Designing a minibinder against a PRC-barrel protein

Our target is a PRC-barrel domain-containing protein from Eubacteriales, and the sequence we use may represent just one domain of it.

Here is the target: MRRMRDIVRLPVIDLNSGERLGWVKDILYNEKDNTVSGIIVEKDSLLTHPLEDMSRDDIVSFGKDSLAVKNPEGKKISGASWSQKVGNKVFNGEGDIKGTIGDIYVDNTVQKVLGYEISDGLFADLMKGREAVFEENILCESQDVVVIEGGSLS

And here is our starting minibinder, 65 residues long: NELTPEELMKLGFALYKEKGGEEAEKITEKRAKKLKKKYGKKSQQYRVTKHMIEVIKKLEAKKAQ

Predicted complex (target, then binder):
Amino acid sequence: MRRMRDIVRLPVIDLNSGERLGWVKDILYNEKDNTVSGIIVEKDSLLTHPLEDMSRDDIVSFGKDSLAVKNPEGKKISGASWSQKVGNKVFNGEGDIKGTIGDIYVDNTVQKVLGYEISDGLFADLMKGREAVFEENILCESQDVVVIEGGSLS
Amino acid sequence: NELTPEELMKLGFALYKEKGGEEAEKITEKRAKKLKKKYGKKSQQYRVTKHMIEVIKKLEAKKAQ
Repeated sequence: MRRMRDIVRLPVIDLNSGERLGWVKDILYNEKDNTVSGIIVEKDSLLTHPLEDMSRDDIVSFGKDSLAVKNPEGKKISGASWSQKVGNKVFNGEGDIKGTIGDIYVDNTVQKVLGYEISDGLFADLMKGREAVFEENILCESQDVVVIEGGSLS
Repeated sequence: NELTPEELMKLGFALYKEKGGEEAEKITEKRAKKLKKKYGKKSQQYRVTKHMIEVIKKLEAKKAQ
């Protein structure tokens, strides 16, 4: 299990040339089936640093220190993004605020989103750590808010 | 004047607890229509209120199980 934060800012290496194409700026995933759609790459350019979409299908490996890609086609990707999700409020079914999304968990092959790391503020995080909420315990989510299962309804 | 995502969700949960699922859904749908006209369908106000409708439906579905 990996955190998306540990993948963001990693270098993106083209396997064919051995050159660095840029750095991971963001990660996108499909909320409906929790599949990783791909990444947004900030290009390594002398004059500008444009953003480019790279499909998950073009990524050969997610290494500890770099990503390897092959034949990137620049296909547009869609979905929820790590950068947009972090900081969103988390509620339970009773309407209680449980905290905010601190990070997103993925499997070791970065194919599937497994759940969220919940932050309850800096002090609480230091005293008790952060909790995890896994996909099977999410009631519904949107671009703006996540609602998890739990609490008494009535 | 404008409610935050947190305030909109809390309003929706309060309606659900007081009115029950059927009535809360009706009220929230009417609010969503007004917010869509006032701020547009891409606004956070509309999106969060629409999402609350989905939350209400899912909470009701779980009670029926």

The site is built from strands and loops in two stretches of the target, K89 to I97 and L139 to E149. It mixes hydrophobic residues, such as F91, L139, V145 and V147, with charged ones, such as K89, E94, D144 and E149. The binder lays helix 1 mainly against the first stretch and helix 3 against the second.

Every structure and outcome here is computed rather than measured, with changes in binding reflecting how a predictive model rates each interface. Each candidate makes a substitution in the best binder so far, which we call the incumbent.

1. We begin with E29R, which is predicted to be neutral. This position on binder helix 2 has no persistent contact with the target as either glutamate or arginine, so the reversed charge presumably has little to act on across the interface. The starting design remains the incumbent.

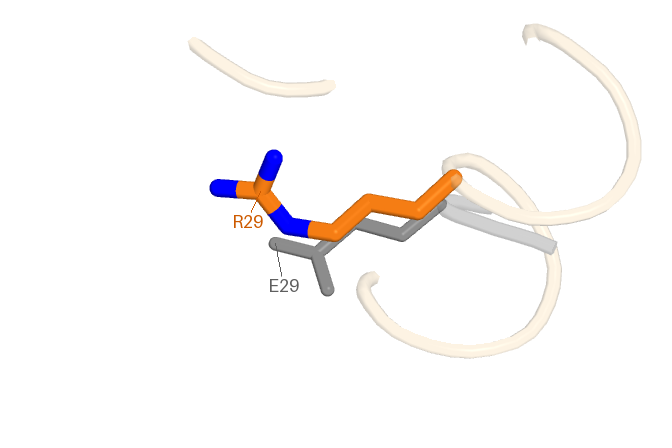
E29R is shown with the old side chain in gray and the new in orange; target residues, blue in these close-ups, are too distant to appear here. In every panel, a dashed line is a polar contact in that particular model; the text follows the consensus of the predictions, so the two can differ.

2. L15A, on helix 1, ranks better. Neither the leucine nor the smaller alanine keeps in touch with the target, so the contacts do not explain the gain. Alanine suits a helix, and it may subtly change how the binder's helices settle together. We carry L15A forward in the new incumbent.

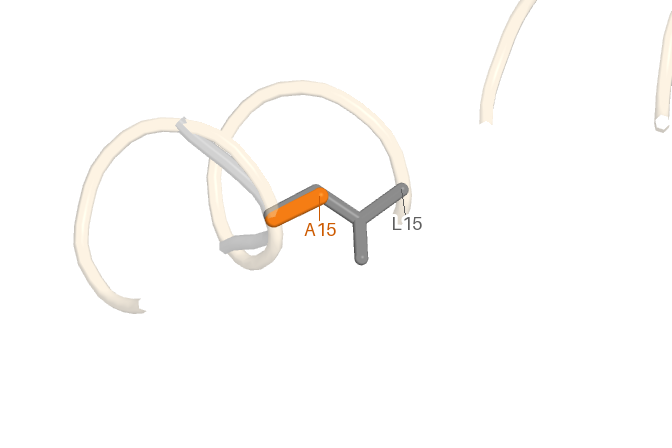
L15A is shown with no target residue near enough to draw.

3. With E25D, the ranking is essentially unchanged. The substitution keeps a negative charge on helix 2 and shortens the side chain by one carbon. Neither version engages the target consistently, and we keep the glutamate.

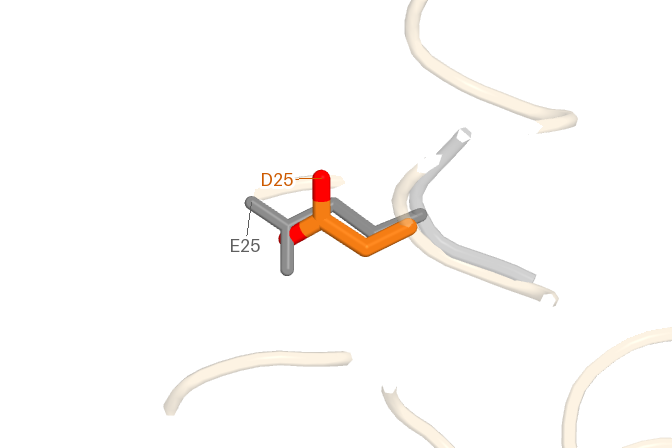
This view of E25D has no target residue within drawing range.

4. K10N is disfavored by the calculation. In the incumbent, this helix 1 lysine only grazes target I97, yet with asparagine the model cannot place the binder reliably. So light a contact hardly explains the result, although the lost charge or asparagine's poorer fit to a helix might contribute.

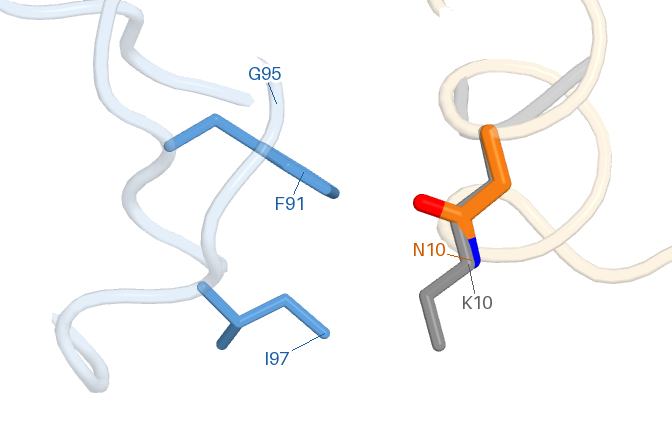
K10N appears with target F91, G95 and I97.

5. K58Y, on helix 3, ranks far worse. The lysine rests against target L139 and C140, a reminder that its long hydrocarbon stem can serve as a packing surface. With tyrosine, no dependable arrangement of the complex emerges. A rigid ring may be unable to fit where the flexible chain lies, and K58 stays.

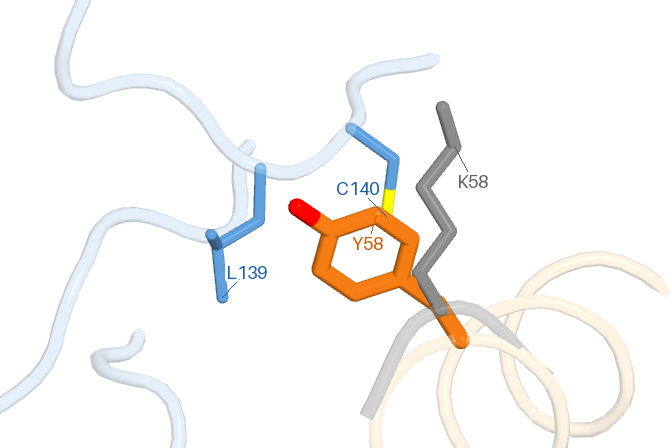
K58Y is seen beside target L139 and C140.

6. K10A is inferior by the score. The lysine's faint touch on target I97 disappears, and alanine establishes nothing lasting in its place. Because alanine is a good helix former, poor helix propensity cannot be the common explanation for this candidate and K10N. Both do remove a long, positively charged side chain.

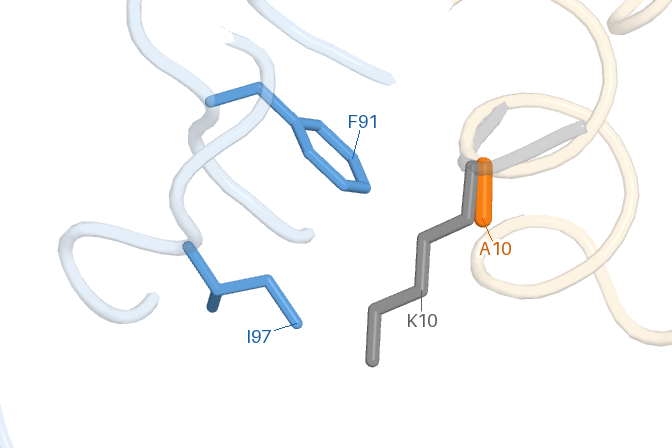
K10A is drawn with target F91 and I97.

7. L59F is predicted to be deleterious. The leucine on helix 3 lies against target L139, one aliphatic side chain on another. Phenylalanine is also hydrophobic, but it is larger and flatter, and it leaves the binder's placement uncertain. We can suspect a mismatch of shape, though we have no trustworthy structure in which to see it.

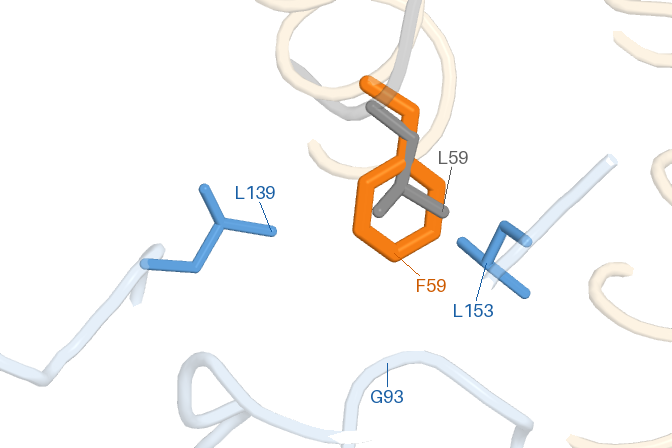
L59F is shown among target G93, L139 and L153.

8. With H51Y, the modelled interface deteriorates. The histidine on helix 3 sits against target C140, E141, S142 and V145. Tyrosine keeps these neighbors, reaches V147, and forms hydrogen bonds to the backbone of C140, E141 and V147. The added contacts therefore do not account for the outcome. Perhaps burying the hydroxyl costs more, in lost water or strained geometry, than its bonds return.

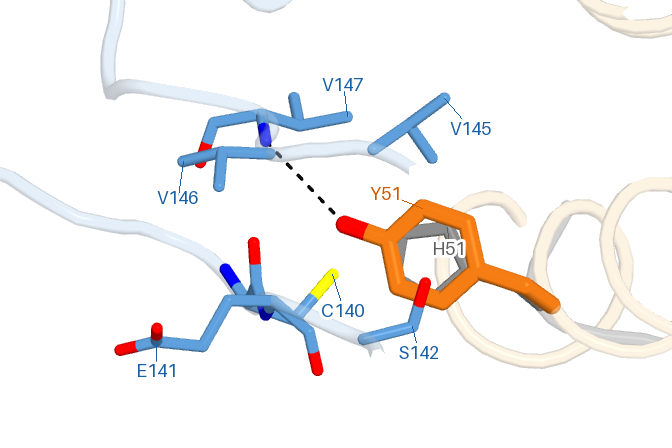
H51Y appears with target C140, E141, S142, V145, V146 and V147.

9. L59V ranks worse. The shorter, beta-branched valine gives up target L139 and meets target G93 instead. Elsewhere, binder K58 gains a hydrogen bond to the backbone of L139, while binder F13 loses its contact with G93. Taken with L59F, this suggests that the position needs leucine's particular reach and shape as well as its hydrophobicity.

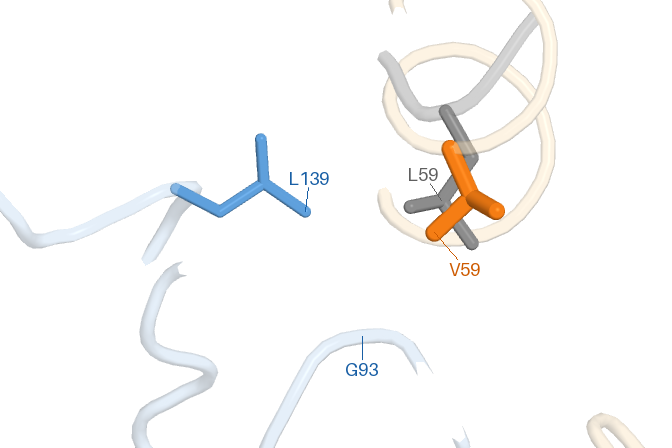
L59V is pictured with target G93 and L139.

10. The calculation disfavors K10Y. Despite its size, tyrosine finds no stable partner on the target, where lysine brushes I97. Polar, small and aromatic replacements have now all ranked below lysine. Its charge may help, either within the binder or at a distance from the target's acidic residues, but the direct contacts cannot settle that.

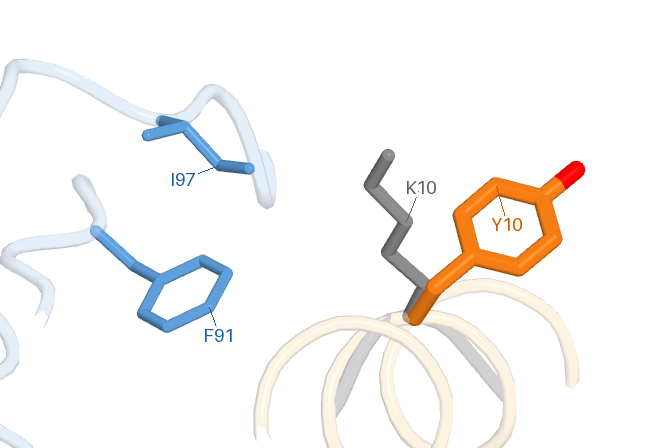
K10Y is displayed alongside target F91 and I97.

11. F13M is far inferior by the score. This helix 1 phenylalanine covers target F91 and the loop of G93, E94 and G95. With methionine, the model no longer arrives at a reliable complex. Glycines leave the backbone exposed, and a flat ring probably covers that surface and the neighboring aromatic residue better than a flexible chain does.

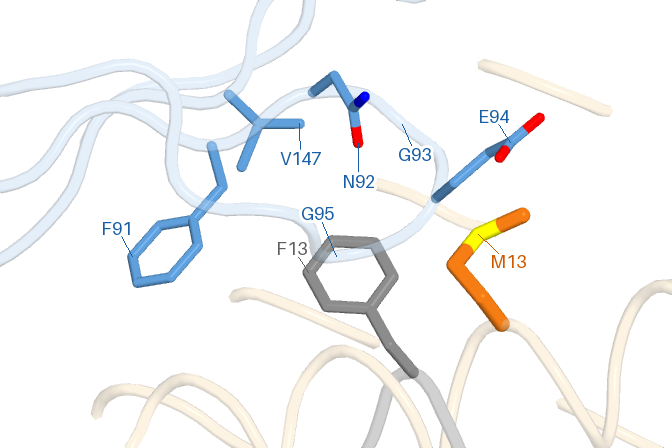
F13M is shown with target F91, N92, G93, E94, G95 and V147.

12. F13V is strongly disfavored by the calculation. In place of a ring spanning target F91 and the adjoining loop, we have a short, branched side chain and a binder whose position is uncertain. Both replacements tried here are hydrophobic, so the likely requirement is the ring's breadth and shape. We retain F13.

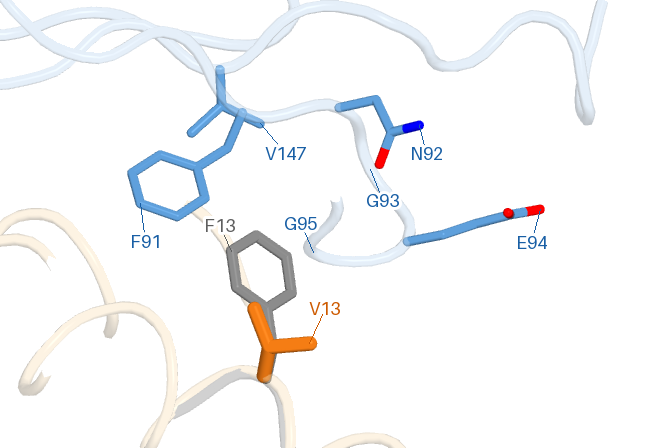
F13V, with the variant laid onto the earlier design's pose, is shown with target F91, N92, G93, E94, G95 and V147.

13. With M52F, on helix 3, the modelled interface improves. Neither residue has a sustained contact with the target, and neighboring binder H51 actually loses touch with target V145, so the contacts offer no explanation. The ring might firm up the binder's own packing. M52F joins L15A in the incumbent.

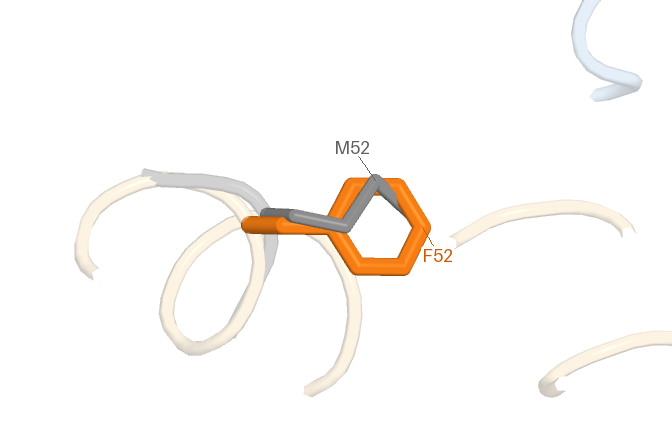
M52F is seen with no target residue close enough to include.

14. Q44D ranks worse. The glutamine on helix 3 hydrogen-bonds to target D144, whereas the aspartate forms a salt bridge with target K89, and the binder shifts. Binder E6 loses its own bridge to K89 and comes near the like-charged target D96, while gaining a hydrogen bond to the backbone of target I97. Binder K10 picks up target G95, but binder M9 and F13 lose target V145 and F91, respectively. Repulsion from D144 and attraction to K89 plausibly draw the binder into a less favorable position.

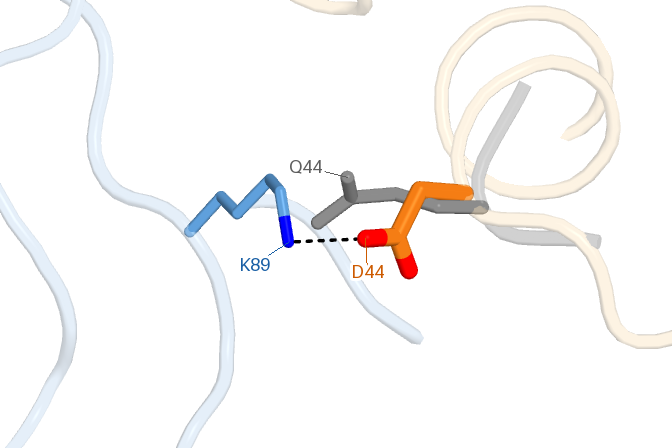
Q44D is shown with target K89, the old binder having been laid onto the new pose.

15. H51F is predicted to be beneficial. The incumbent's histidine touches target C140, E141 and S142, and phenylalanine extends that coverage to V145 and V147. Binder V48 also gains contact with V145, although binder K17 stops packing against target E94. A nonpolar ring seems well suited to these valines. Tyrosine reaches the same residues, which points to its hydroxyl as the liability, with the caveat that H51Y is tested without M52F. We carry H51F forward.

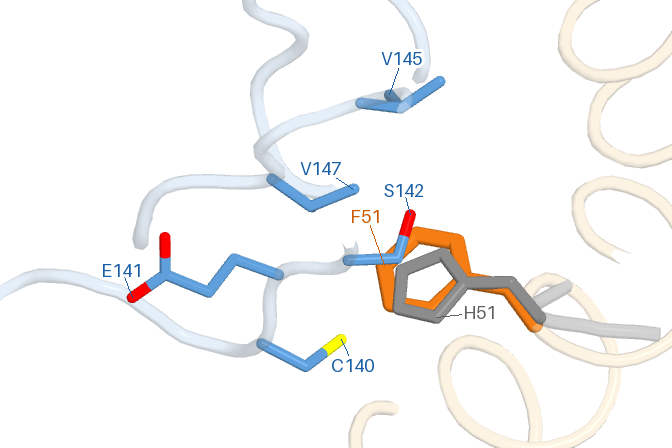
H51F is drawn with target C140, E141, S142, V145 and V147.

16. P5A ranks about level with the incumbent. Near the start of helix 1, proline and alanine both just skim target V145. The proline ring apparently offers no special advantage here, but alanine offers none either, so P5 stays.

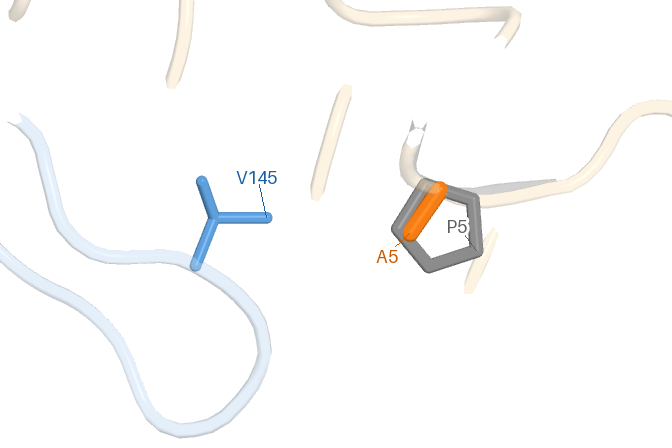
P5A appears next to target V145.

17. With L59G, the modelled interface deteriorates. Removing the side chain removes its contact with target L139, and renewed packing between binder K17 and target E94 does not make up the difference. Glycine may also loosen the helix. As with phenylalanine and valine, the simplest reading is that leucine fits this spot better.

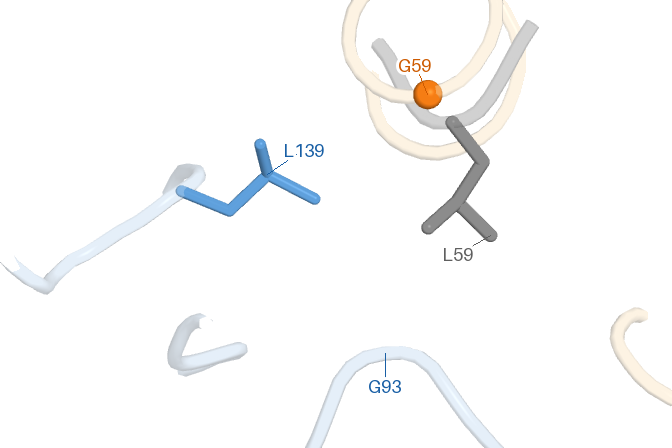
L59G is shown together with target G93 and L139.

18. A61E is predicted to be neutral. Although it lies on helix 3, this position makes no regular contact with the target before or after the substitution. It seems to have room for a longer, charged side chain without gaining from it, and the incumbent keeps its alanine.

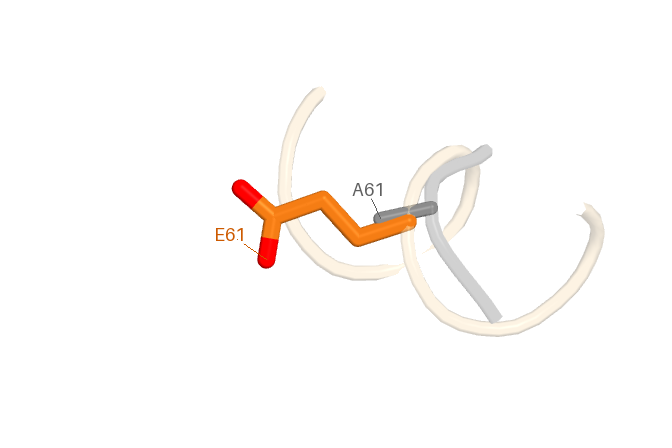
A61E is pictured with no target residue near enough to be drawn.

19. R47D leaves the ranking about where it is. The arginine on helix 3 lies against target Q143 and forms a salt bridge with target D144, and aspartate maintains neither interaction. Binder P5 gains a contact with D144, while binder V48 loses target V145. The bridge may contribute little overall, as often happens when charges are accessible to water, or the changes may offset each other. R47 is retained.

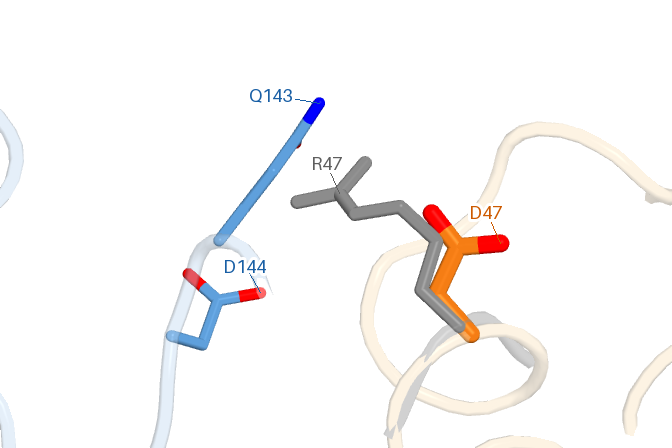
R47D is seen with target Q143 and D144.

The best design overall carries L15A+H51F+M52F. It ranks far better than the starting binder, and its interface is predicted with confidence.

Here is its sequence: NELTPEELMKLGFAAYKEKGGEEAEKITEKRAKKLKKKYGKKSQQYRVTKFFIEVIKKLEAKKAQ

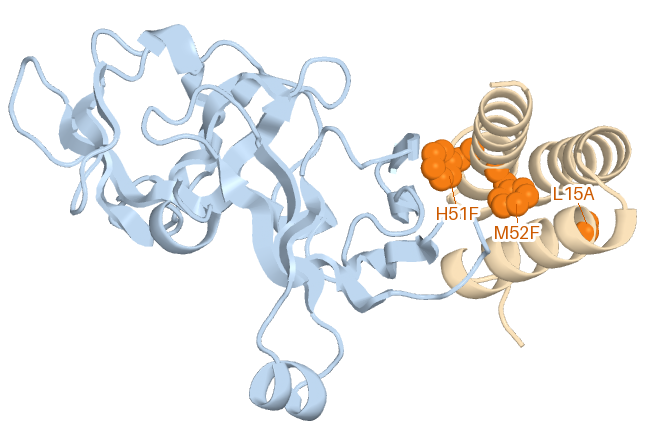
The whole final complex is shown with the target in pale blue, the binder in pale orange and the side chains of L15A+H51F+M52F as orange spheres.

So what does this target want from a binder? The predictions favor a phenylalanine on each contacting helix: binder F13 over target F91 and the G93 to G95 loop, and binder F51 over target C140 to S142, V145 and V147. Against target L139, they favor a flexible lysine at binder position 58 and a leucine at 59. They also prefer a neutral hydrogen-bonding glutamine to aspartate at binder position 44, opposite target D144.

Around these, binder M9, V48 and V55 supply further packing, and binder E6, K17 and K62 make polar contacts with target K89, E94 and E149, respectively, though no candidate tests these positions. The calculation also favors binder K10, A15 and F52, for reasons that direct contacts do not reveal.

The predictions argue against giving up the ring at binder position 13, putting tyrosine at 51 or 58, enlarging or shrinking the leucine at 59, and placing an acid at 44. Extra hydrogen bonds do not rescue tyrosine at 51, and the salt bridge from binder R47 can go with little predicted effect. On this surface, the calculation appears chiefly to reward nonpolar packing by side chains of well-matched shape.